# Reading substitutions in an antibody against a winged helix-turn-helix protein

The target is a winged helix-turn-helix domain-containing protein from a Deltaproteobacteria bacterium.

Target sequence: MNLKRAILLEYRRVHDASPAAPYLHARDGLAARLGVAYEALAAHVKELEQGRFLHWKAQDLYKLSPRGLRVTADPTELEREFPEE

Starting antibody Fv, numbered sequentially along each chain: VH: EVQLVQSGAEVKKPGSSVKVSCKASGGSLRNYADSWVRQAPGQGLEWMGVIISFLGPTNYAQKFQGRVTITADESTSTAYMELSSLRSEDTAVYYCARTDLNGDSNGAFDYWGQGTLVTVSS VL: NFMLTQPHSVSESPGKTVTISCTRSSGKIRPKRLQWYQQRPGSAPTTVIYDGSKRASGVPDRFSGSIDSSSNSASLTISGLKTEDEADYYCQSSDDDGNVDVFGGGTKLTVL

The predicted pose of the binder on its target:
Amino acid sequence: MNLKRAILLEYRRVHDASPAAPYLHARDGLAARLGVAYEALAAHVKELEQGRFLHWKAQDLYKLSPRGLRVTADPTELEREFPEE
Amino acid sequence: EVQLVQSGAEVKKPGSSVKVSCKASGGSLRNYADSWVRQAPGQGLEWMGVIISFLGPTNYAQKFQGRVTITADESTSTAYMELSSLRSEDTAVYYCARTDLNGDSNGAFDYWGQGTLVTVSS
Amino acid sequence: NFMLTQPHSVSESPGKTVTISCTRSSGKIRPKRLQWYQQRPGSAPTTVIYDGSKRASGVPDRFSGSIDSSSNSASLTISGLKTEDEADYYCQSSDDDGNVDVFGGGTKLTVL
């Protein structure tokens, strides 16, 4: 499983479902949605934020950045950057 | 706009607890995070912890872990900070500060309460 | 975690320019997590700069913020100093995980 791909797609689902409040807690919300302990996600979330795919707002809340929105909207770009294993 | 109004000054004895309130006017349904920041006389600002009111999670500075409890009551648009086992070095002005999660900034404290002086003395 | 180090005090004459530094002790300084606050005596702080360089609403354009990645520091620059600028100034940021907020030690600005 490519966890970075899965993370980005969950944030895409949050964005599409609630554009006015497209935030998701990484520690509680994201971990629960993916069925994975946050300790397995933490480094990936940090790397996605450092790579400007996620924007941090406060605490453990993130949303997709413009780059994250672009990559999750384009199946070719998503597969190139975050291929399924 | 959003205004944060805090409860009045308190004088406390060592070993007791204090609970400071912070009432927001202007909207309880907006996405925000409420932090508590204190300032001892003549000293700098010290972050104590946060509650994310629309979700309810809290996080505390390690220095205050076990002594501080931050809560919120959405029906009254009021956040609370309780500090237990008070010592003289807890004498400070306690501020509530709000981050507007829909605002332009990332992690800034966009709104501040007027502060609440808590004096701990025998 | 990390510290944000500021000079204890700075002073300058009206009409001149002052720069207040804020250096992060460990980890890379994050422009989008770096704010500046002004606190006048007896008052709550107010935001003057957010996200490293953006002015808060109502803040004069003589206030500016910048980031120097090579020195791992931020700067608040105030040009055309006025006596009303005399205040304490704090930088603030969050740790890499976003769990902890940190203030700098504060800088007292005196306008002589």

Every structure and every verdict on binding here comes from a calculation, and none has been measured.

## Round 1: light-chain p.Arg30Asn

What happens when an arginine in CDR-L1 becomes a shorter, neutral asparagine?

Prediction: The substitution is disfavored by the calculation. Light-chain Arg30 forms a salt bridge with Glu49 on a target helix. The variant cannot be placed reliably, so its contacts are unknown, but losing that charge pair is a plausible cause. The starting design remains the current lead.

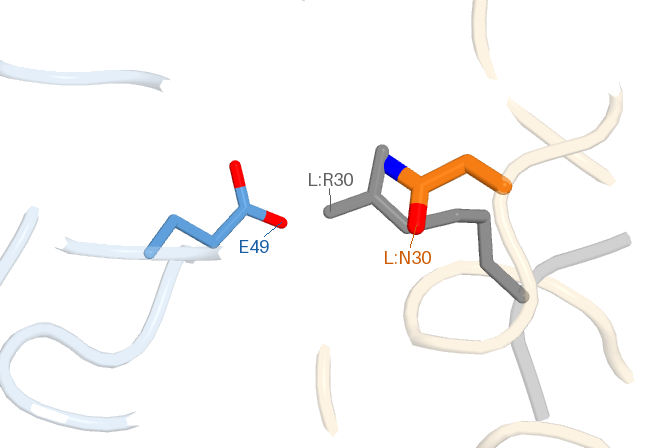
Light-chain p.Arg30Asn near target Glu49, with the old side chain gray, the new one orange and the target's residues blue. In every panel, a dashed line is a polar contact in that particular model; a bond that most other predictions lack is treated as absent in the text.

## Round 2: heavy-chain p.Gly103Pro

How does CDR-H3 respond to proline in place of glycine?

Prediction: This change is predicted to be severely damaging, and it is dropped. The backbone of heavy-chain Gly103 hydrogen bonds to Lys57 on a target strand, while the variant yields no trustworthy model of the complex. Proline lacks an amide hydrogen and restricts backbone angles, and either feature could disrupt that bond.

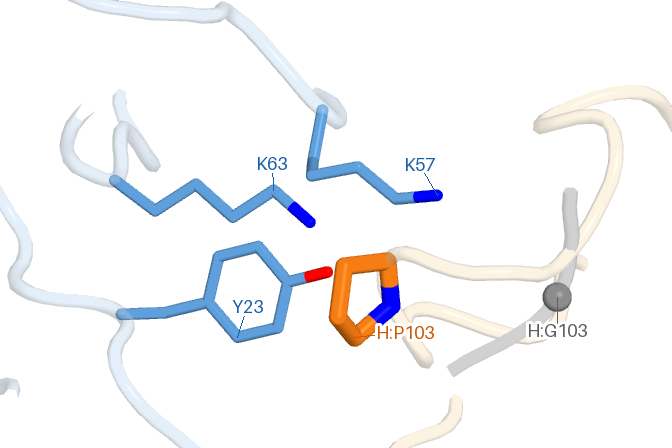
Heavy-chain p.Gly103Pro, overlaid on the earlier design's pose, with target Tyr23, Lys57 and Lys63.

## Round 3: heavy-chain p.Asn102Asp

Does it matter if the neighboring amide becomes a carboxylate of similar size?

Prediction: The predicted effect is positive. Heavy-chain Asn102 only grazes target Ala20 and Tyr23, whereas Asp102 hydrogen bonds to Tyr23, perhaps because a carboxylate is a better acceptor. Heavy-chain Arg30, Asn31 and Leu101 also settle against target Ala20, Tyr23 and Lys57, respectively. This variant becomes the current lead.

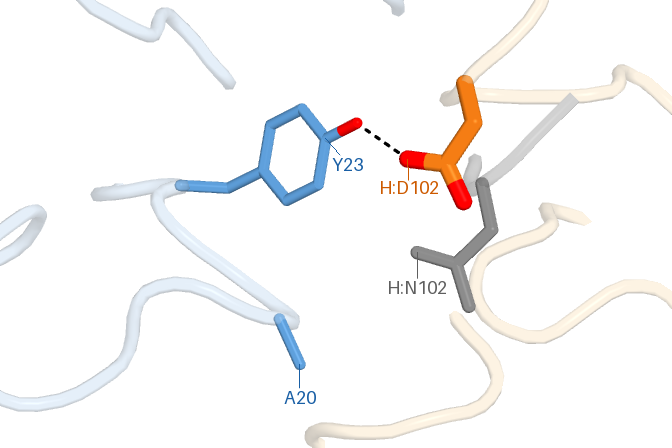
Heavy-chain p.Asn102Asp beside target Ala20 and Tyr23.

## Round 4: heavy-chain p.Asn106Glu

What does a negative charge do farther along CDR-H3?

Prediction: The calculation disfavors it, so the current lead stands. Like the asparagine, heavy-chain Glu106 rests against target Trp56, but it also brings its charge close to target Glu49, which suggests repulsion. Among other shifts, light-chain Lys32 approaches the similarly charged target Arg52, and heavy-chain Gly107 loses its backbone bond to target Lys57.

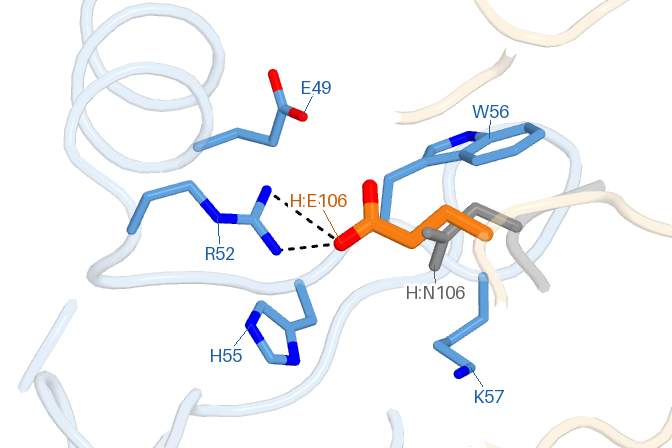
Heavy-chain p.Asn106Glu among target Glu49, Arg52, His55, Trp56 and Lys57.

## Round 5: light-chain p.Ser94Tyr

What follows when a small serine in CDR-L3 gives way to a bulky tyrosine?

Prediction: Tyrosine is predicted to be highly advantageous, and it joins the current lead. Light-chain Ser94 touches target Trp56. Tyr94 lies against both Trp56 and Gln59 and hydrogen bonds to the target backbone at Gln59 and Asp60. The ring probably fills space that serine leaves open while carrying a hydroxyl out to the target loop.

Surrounding contacts shift too. For example, the backbone of light-chain Asp96 gains a hydrogen bond to target Arg27, while light-chain Asn99 loses its bond to that residue.

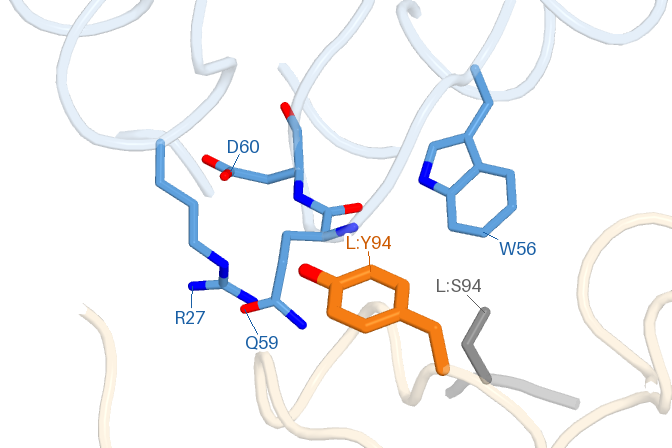
Light-chain p.Ser94Tyr with target Arg27, Trp56, Gln59 and Asp60.

## Round 6: heavy-chain p.Pro57Ser

How does serine compare with proline in CDR-H2?

Prediction: Serine is favored by the calculation. Heavy-chain Pro57 leans on target His25, and Ser57 keeps that contact while adding a hydrogen bond. A hydroxyl can partner a histidine in a way that proline's ring cannot, which may explain the gain. Heavy-chain Leu101 also picks up contact with target Tyr23. Ser57 is carried forward.

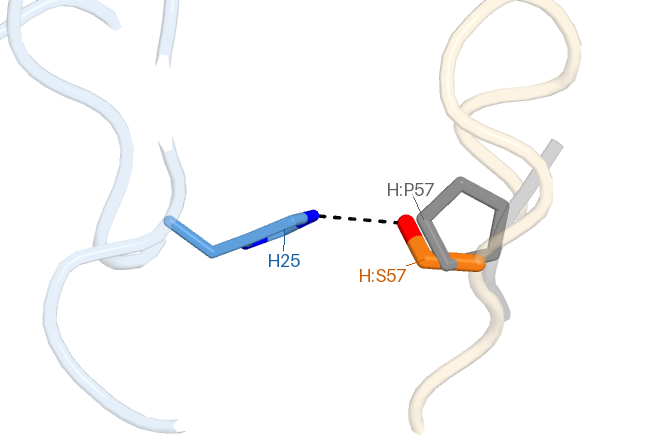
Heavy-chain p.Pro57Ser next to target His25.

## Round 7: light-chain p.Asp97Glu

Does lengthening an acidic side chain in CDR-L3 make a difference?

Prediction: The predicted effect is neutral, and the current lead keeps aspartate. Either residue hydrogen bonds to target Arg27 through its own backbone, so the extra methylene probably has little bearing on the contact.

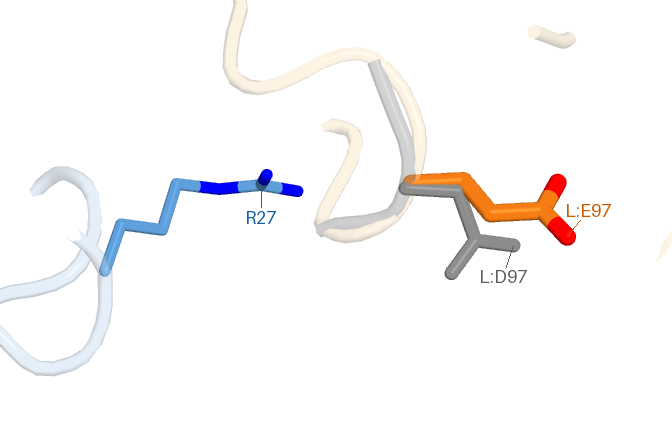
Light-chain p.Asp97Glu near target Arg27.

## Round 8: heavy-chain p.Asn31Ile

What if a polar residue in CDR-H1 turns hydrophobic?

Prediction: Isoleucine is predicted to be tolerated, with no gain, and is not kept. Both residues touch target Ala21 and Tyr23, but only asparagine hydrogen bonds to the backbone of target Ala20. In the variant, heavy-chain Arg30 bonds to that backbone instead, which may compensate.

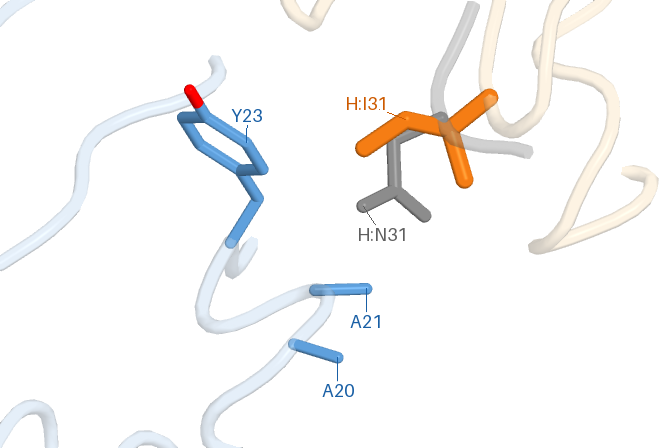
Heavy-chain p.Asn31Ile with target Ala20, Ala21 and Tyr23.

## Round 9: heavy-chain p.Gly103Trp

What comes of replacing the smallest residue with the largest?

Prediction: The calculation has no real preference, and glycine stays. Heavy-chain Trp103 preserves the backbone hydrogen bond to target Lys57 and adds no side-chain contact. Since so large a residue fits, the trouble with proline probably lies in its backbone chemistry.

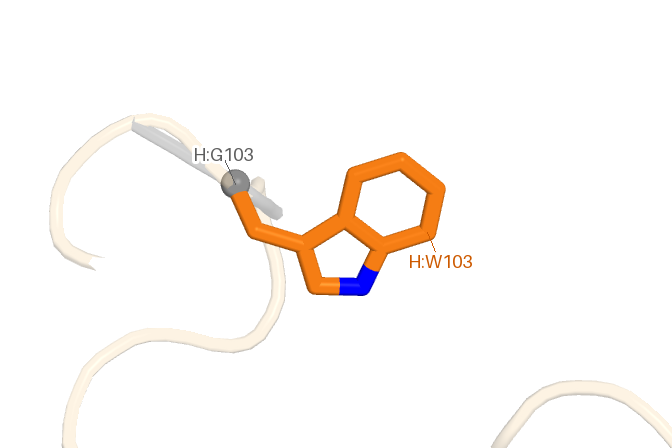
Heavy-chain p.Gly103Trp, with no target residue near enough to draw.

## Round 10: heavy-chain p.Asn59Ile

How does a branched hydrocarbon fare in place of an amide in CDR-H2?

Prediction: It is predicted to perform about equally, leaving the current lead unchanged. Heavy-chain Asn59 hydrogen bonds to target Gln59, whereas Ile59 simply sits against it. Light-chain Asp101 also loses its bond to that glutamine, but light-chain Tyr94 and Asn99 gain bonds to it, so the changes may cancel.

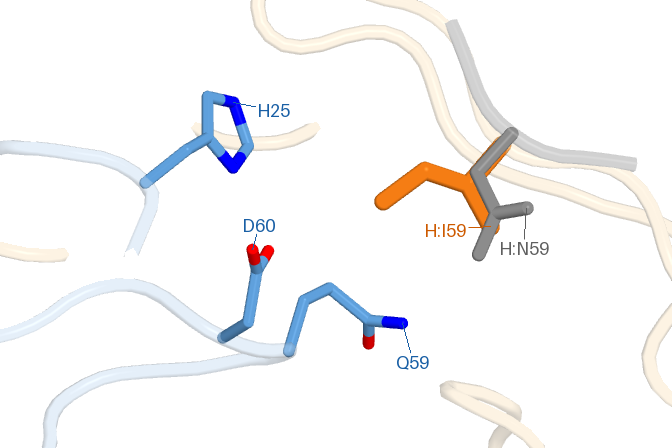
Heavy-chain p.Asn59Ile beside target His25, Gln59 and Asp60.

## Round 11: heavy-chain p.Gly103Glu

What is the effect of an acidic side chain at this CDR-H3 position?

Prediction: Glutamate is neither favored nor disfavored by the calculation, and it is set aside. Heavy-chain Glu103 makes the same backbone bond to target Lys57 as glycine and tryptophan, supporting the idea that the main chain does the work here.

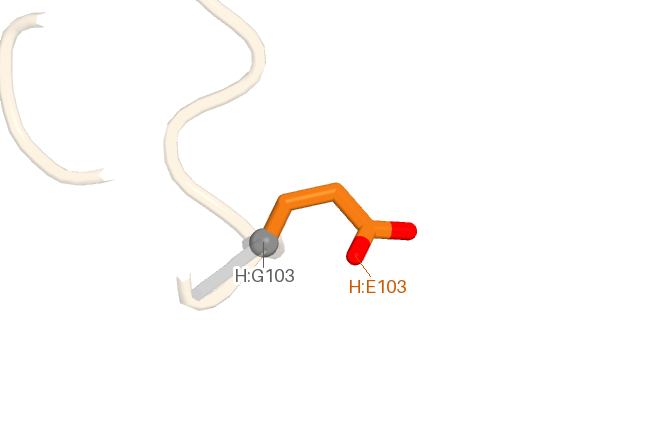
Heavy-chain p.Gly103Glu, with no target residue within drawing range.

## Round 12: heavy-chain p.Asp102Tyr

What happens when this aspartate is exchanged for an aromatic residue?

Prediction: The predicted effect is negative, so aspartate is retained. Heavy-chain Tyr102 gives up the hydrogen bond to target Tyr23, instead spreading over target Ala20, Ala21 and Tyr23 and bonding to the Ala20 backbone. Heavy-chain Asn31 loses those very contacts. The ring seems to take over a neighbor's role while abandoning the bond that aspartate supplies.

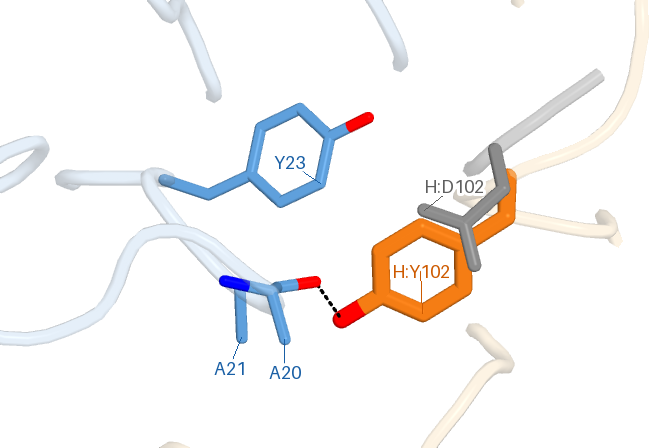
Heavy-chain p.Asp102Tyr among target Ala20, Ala21 and Tyr23.

## Round 13: heavy-chain p.Thr99Ser

Does removing a methyl group at the base of CDR-H3 matter?

Prediction: The calculation registers little difference, and threonine stays. Heavy-chain Thr99 only brushes target Ala58, and Ser99 has no consistent partner on the target, so there is apparently little to lose.

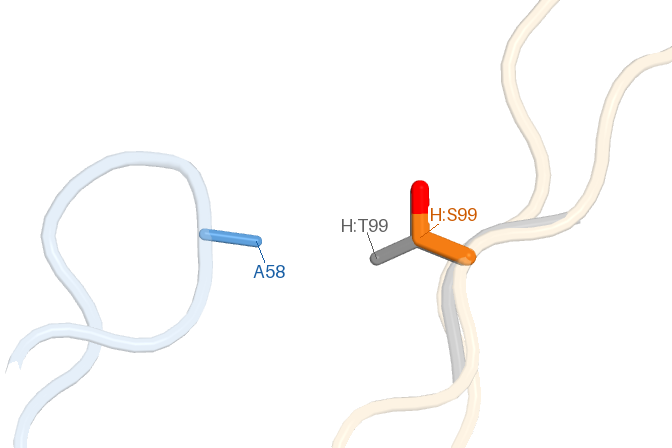
Heavy-chain p.Thr99Ser near target Ala58.

## Round 14: light-chain p.Asn99Ser

How does a small hydroxyl compare with an amide in CDR-L3?

Prediction: The exchange is predicted to be neutral and is not adopted. Light-chain Asn99 lies against target Arg27, while Ser99 hydrogen bonds to it. Trading one contact for another may bring no net benefit, especially as polar groups must give up water to pair.

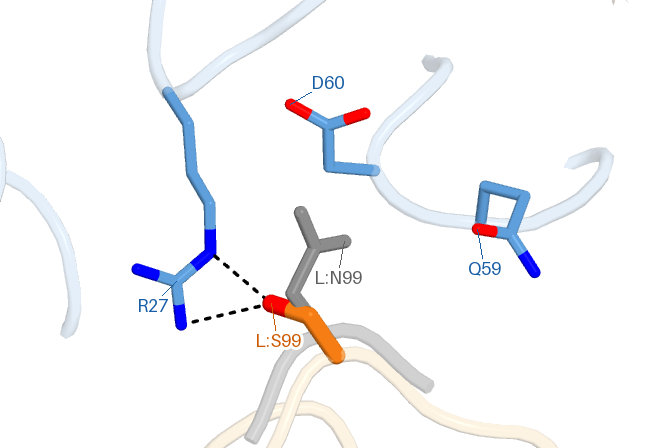
Light-chain p.Asn99Ser with target Arg27, Gln59 and Asp60.

## Round 15: heavy-chain p.Asn106Gln

What if this CDR-H3 amide grows by a carbon?

Prediction: Glutamine is predicted to be tolerated, without displacing the current lead. Heavy-chain Asn106 touches target Trp56 and Lys57 and hydrogen bonds to the lysine, whereas Gln106 keeps only the tryptophan contact. Glutamine is about the size of glutamate, which points to charge as the problem in round 4, although the lead has changed since then.

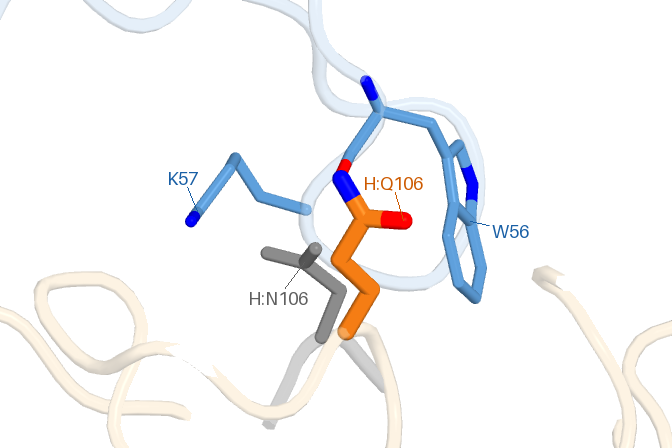
Heavy-chain p.Asn106Gln beside target Trp56 and Lys57.

## Round 16: heavy-chain p.Asn106Gly

And what if that side chain is removed altogether?

Prediction: The predicted effect is negligible, and asparagine remains. Heavy-chain Gly106 loses contact with target Trp56 and scarcely reaches Lys57, while heavy-chain Gly107 loses its backbone bond to that lysine. The same bond disappears with glutamate, so its loss alone is unlikely to explain that earlier penalty.

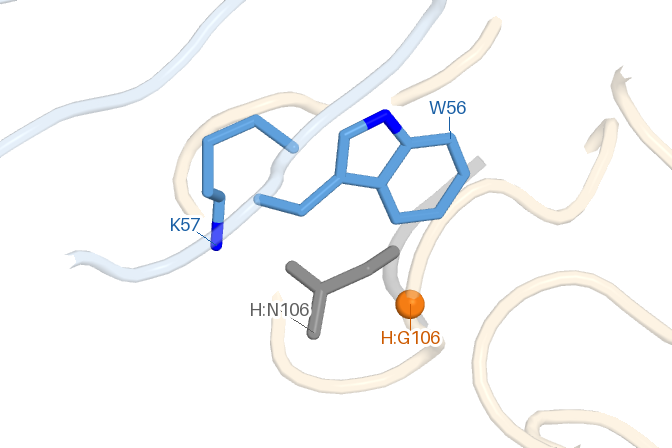
Heavy-chain p.Asn106Gly with target Trp56 and Lys57.

## Round 17: heavy-chain p.Phe54Leu

How does CDR-H2 respond when an aromatic side chain becomes aliphatic?

Prediction: The calculation rates the two about equally, so phenylalanine is kept. Heavy-chain Phe54 rests on target Ala21 and Tyr23, while Leu54 just skims Ala21. The ring's contacts appear to contribute little.

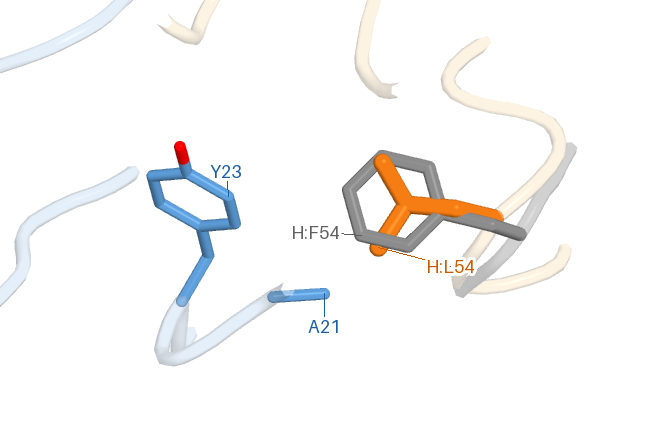
Heavy-chain p.Phe54Leu near target Ala21 and Tyr23.

## Round 18: light-chain p.Ser53Asn

What does swapping one polar residue for another do in CDR-L2?

Prediction: No appreciable effect is predicted, and the current lead holds. Neither serine nor asparagine makes lasting contact with the target, which probably accounts for the result.

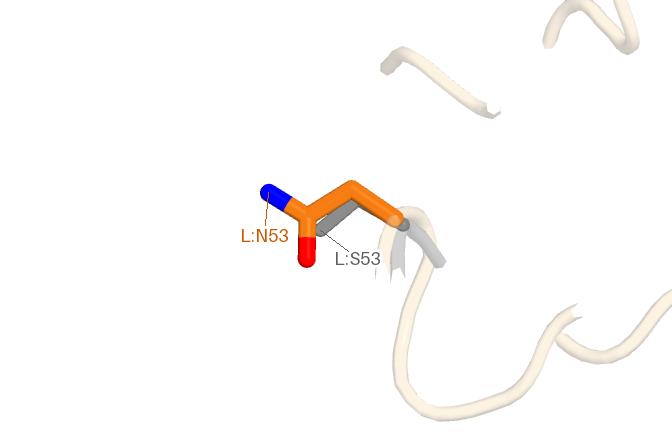
Light-chain p.Ser53Asn, with no target residue close enough to show.

## The resulting design and what the target wants

The best design overall combines heavy-chain p.Asn102Asp and p.Pro57Ser with light-chain p.Ser94Tyr. The calculation strongly favors it over the start and models its interface with confidence.

Final sequence: VH: EVQLVQSGAEVKKPGSSVKVSCKASGGSLRNYADSWVRQAPGQGLEWMGVIISFLGSTNYAQKFQGRVTITADESTSTAYMELSSLRSEDTAVYYCARTDLDGDSNGAFDYWGQGTLVTVSS VL: NFMLTQPHSVSESPGKTVTISCTRSSGKIRPKRLQWYQQRPGSAPTTVIYDGSKRASGVPDRFSGSIDSSSNSASLTISGLKTEDEADYYCQSYDDDGNVDVFGGGTKLTVL

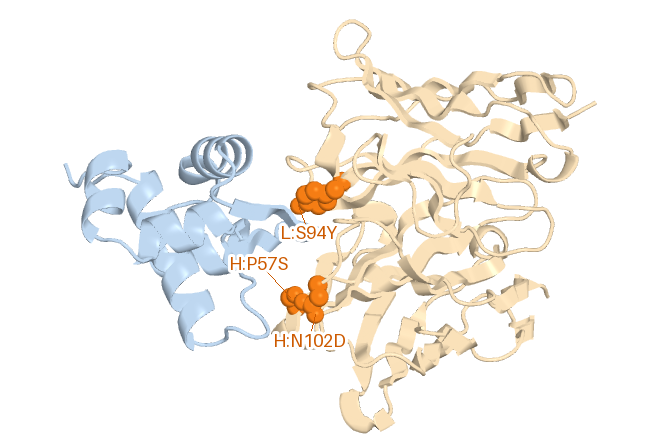
The whole final complex, with the target pale blue, the binder pale orange and the side chains that differ from the start as orange spheres.

The predictions favor a binder that engages the target's strand and loop from Trp56 to Leu61. Tyrosine at light-chain position 94 gives the largest predicted gain, apparently by combining aromatic packing with hydrogen bonding to the target backbone. Around target Tyr23 and His25, the preference is for compact hydrogen-bonding residues: aspartate at heavy-chain position 102 and serine at heavy-chain position 57. Opposite target Glu49, positive charge appears useful. Light-chain Arg30 and Arg33 both supply it, though only Arg30 is tested.

The predictions argue against proline at heavy-chain position 103, whose backbone meets target Lys57, and against asparagine in place of light-chain Arg30. They also disfavor glutamate at heavy-chain position 106, near target Glu49, and bulky tyrosine at heavy-chain position 102. Heavy-chain positions 31, 54, 59 and 99 and light-chain positions 53, 97 and 99 tolerate the alternatives tried, so even a side chain that touches the target in the model may be replaceable.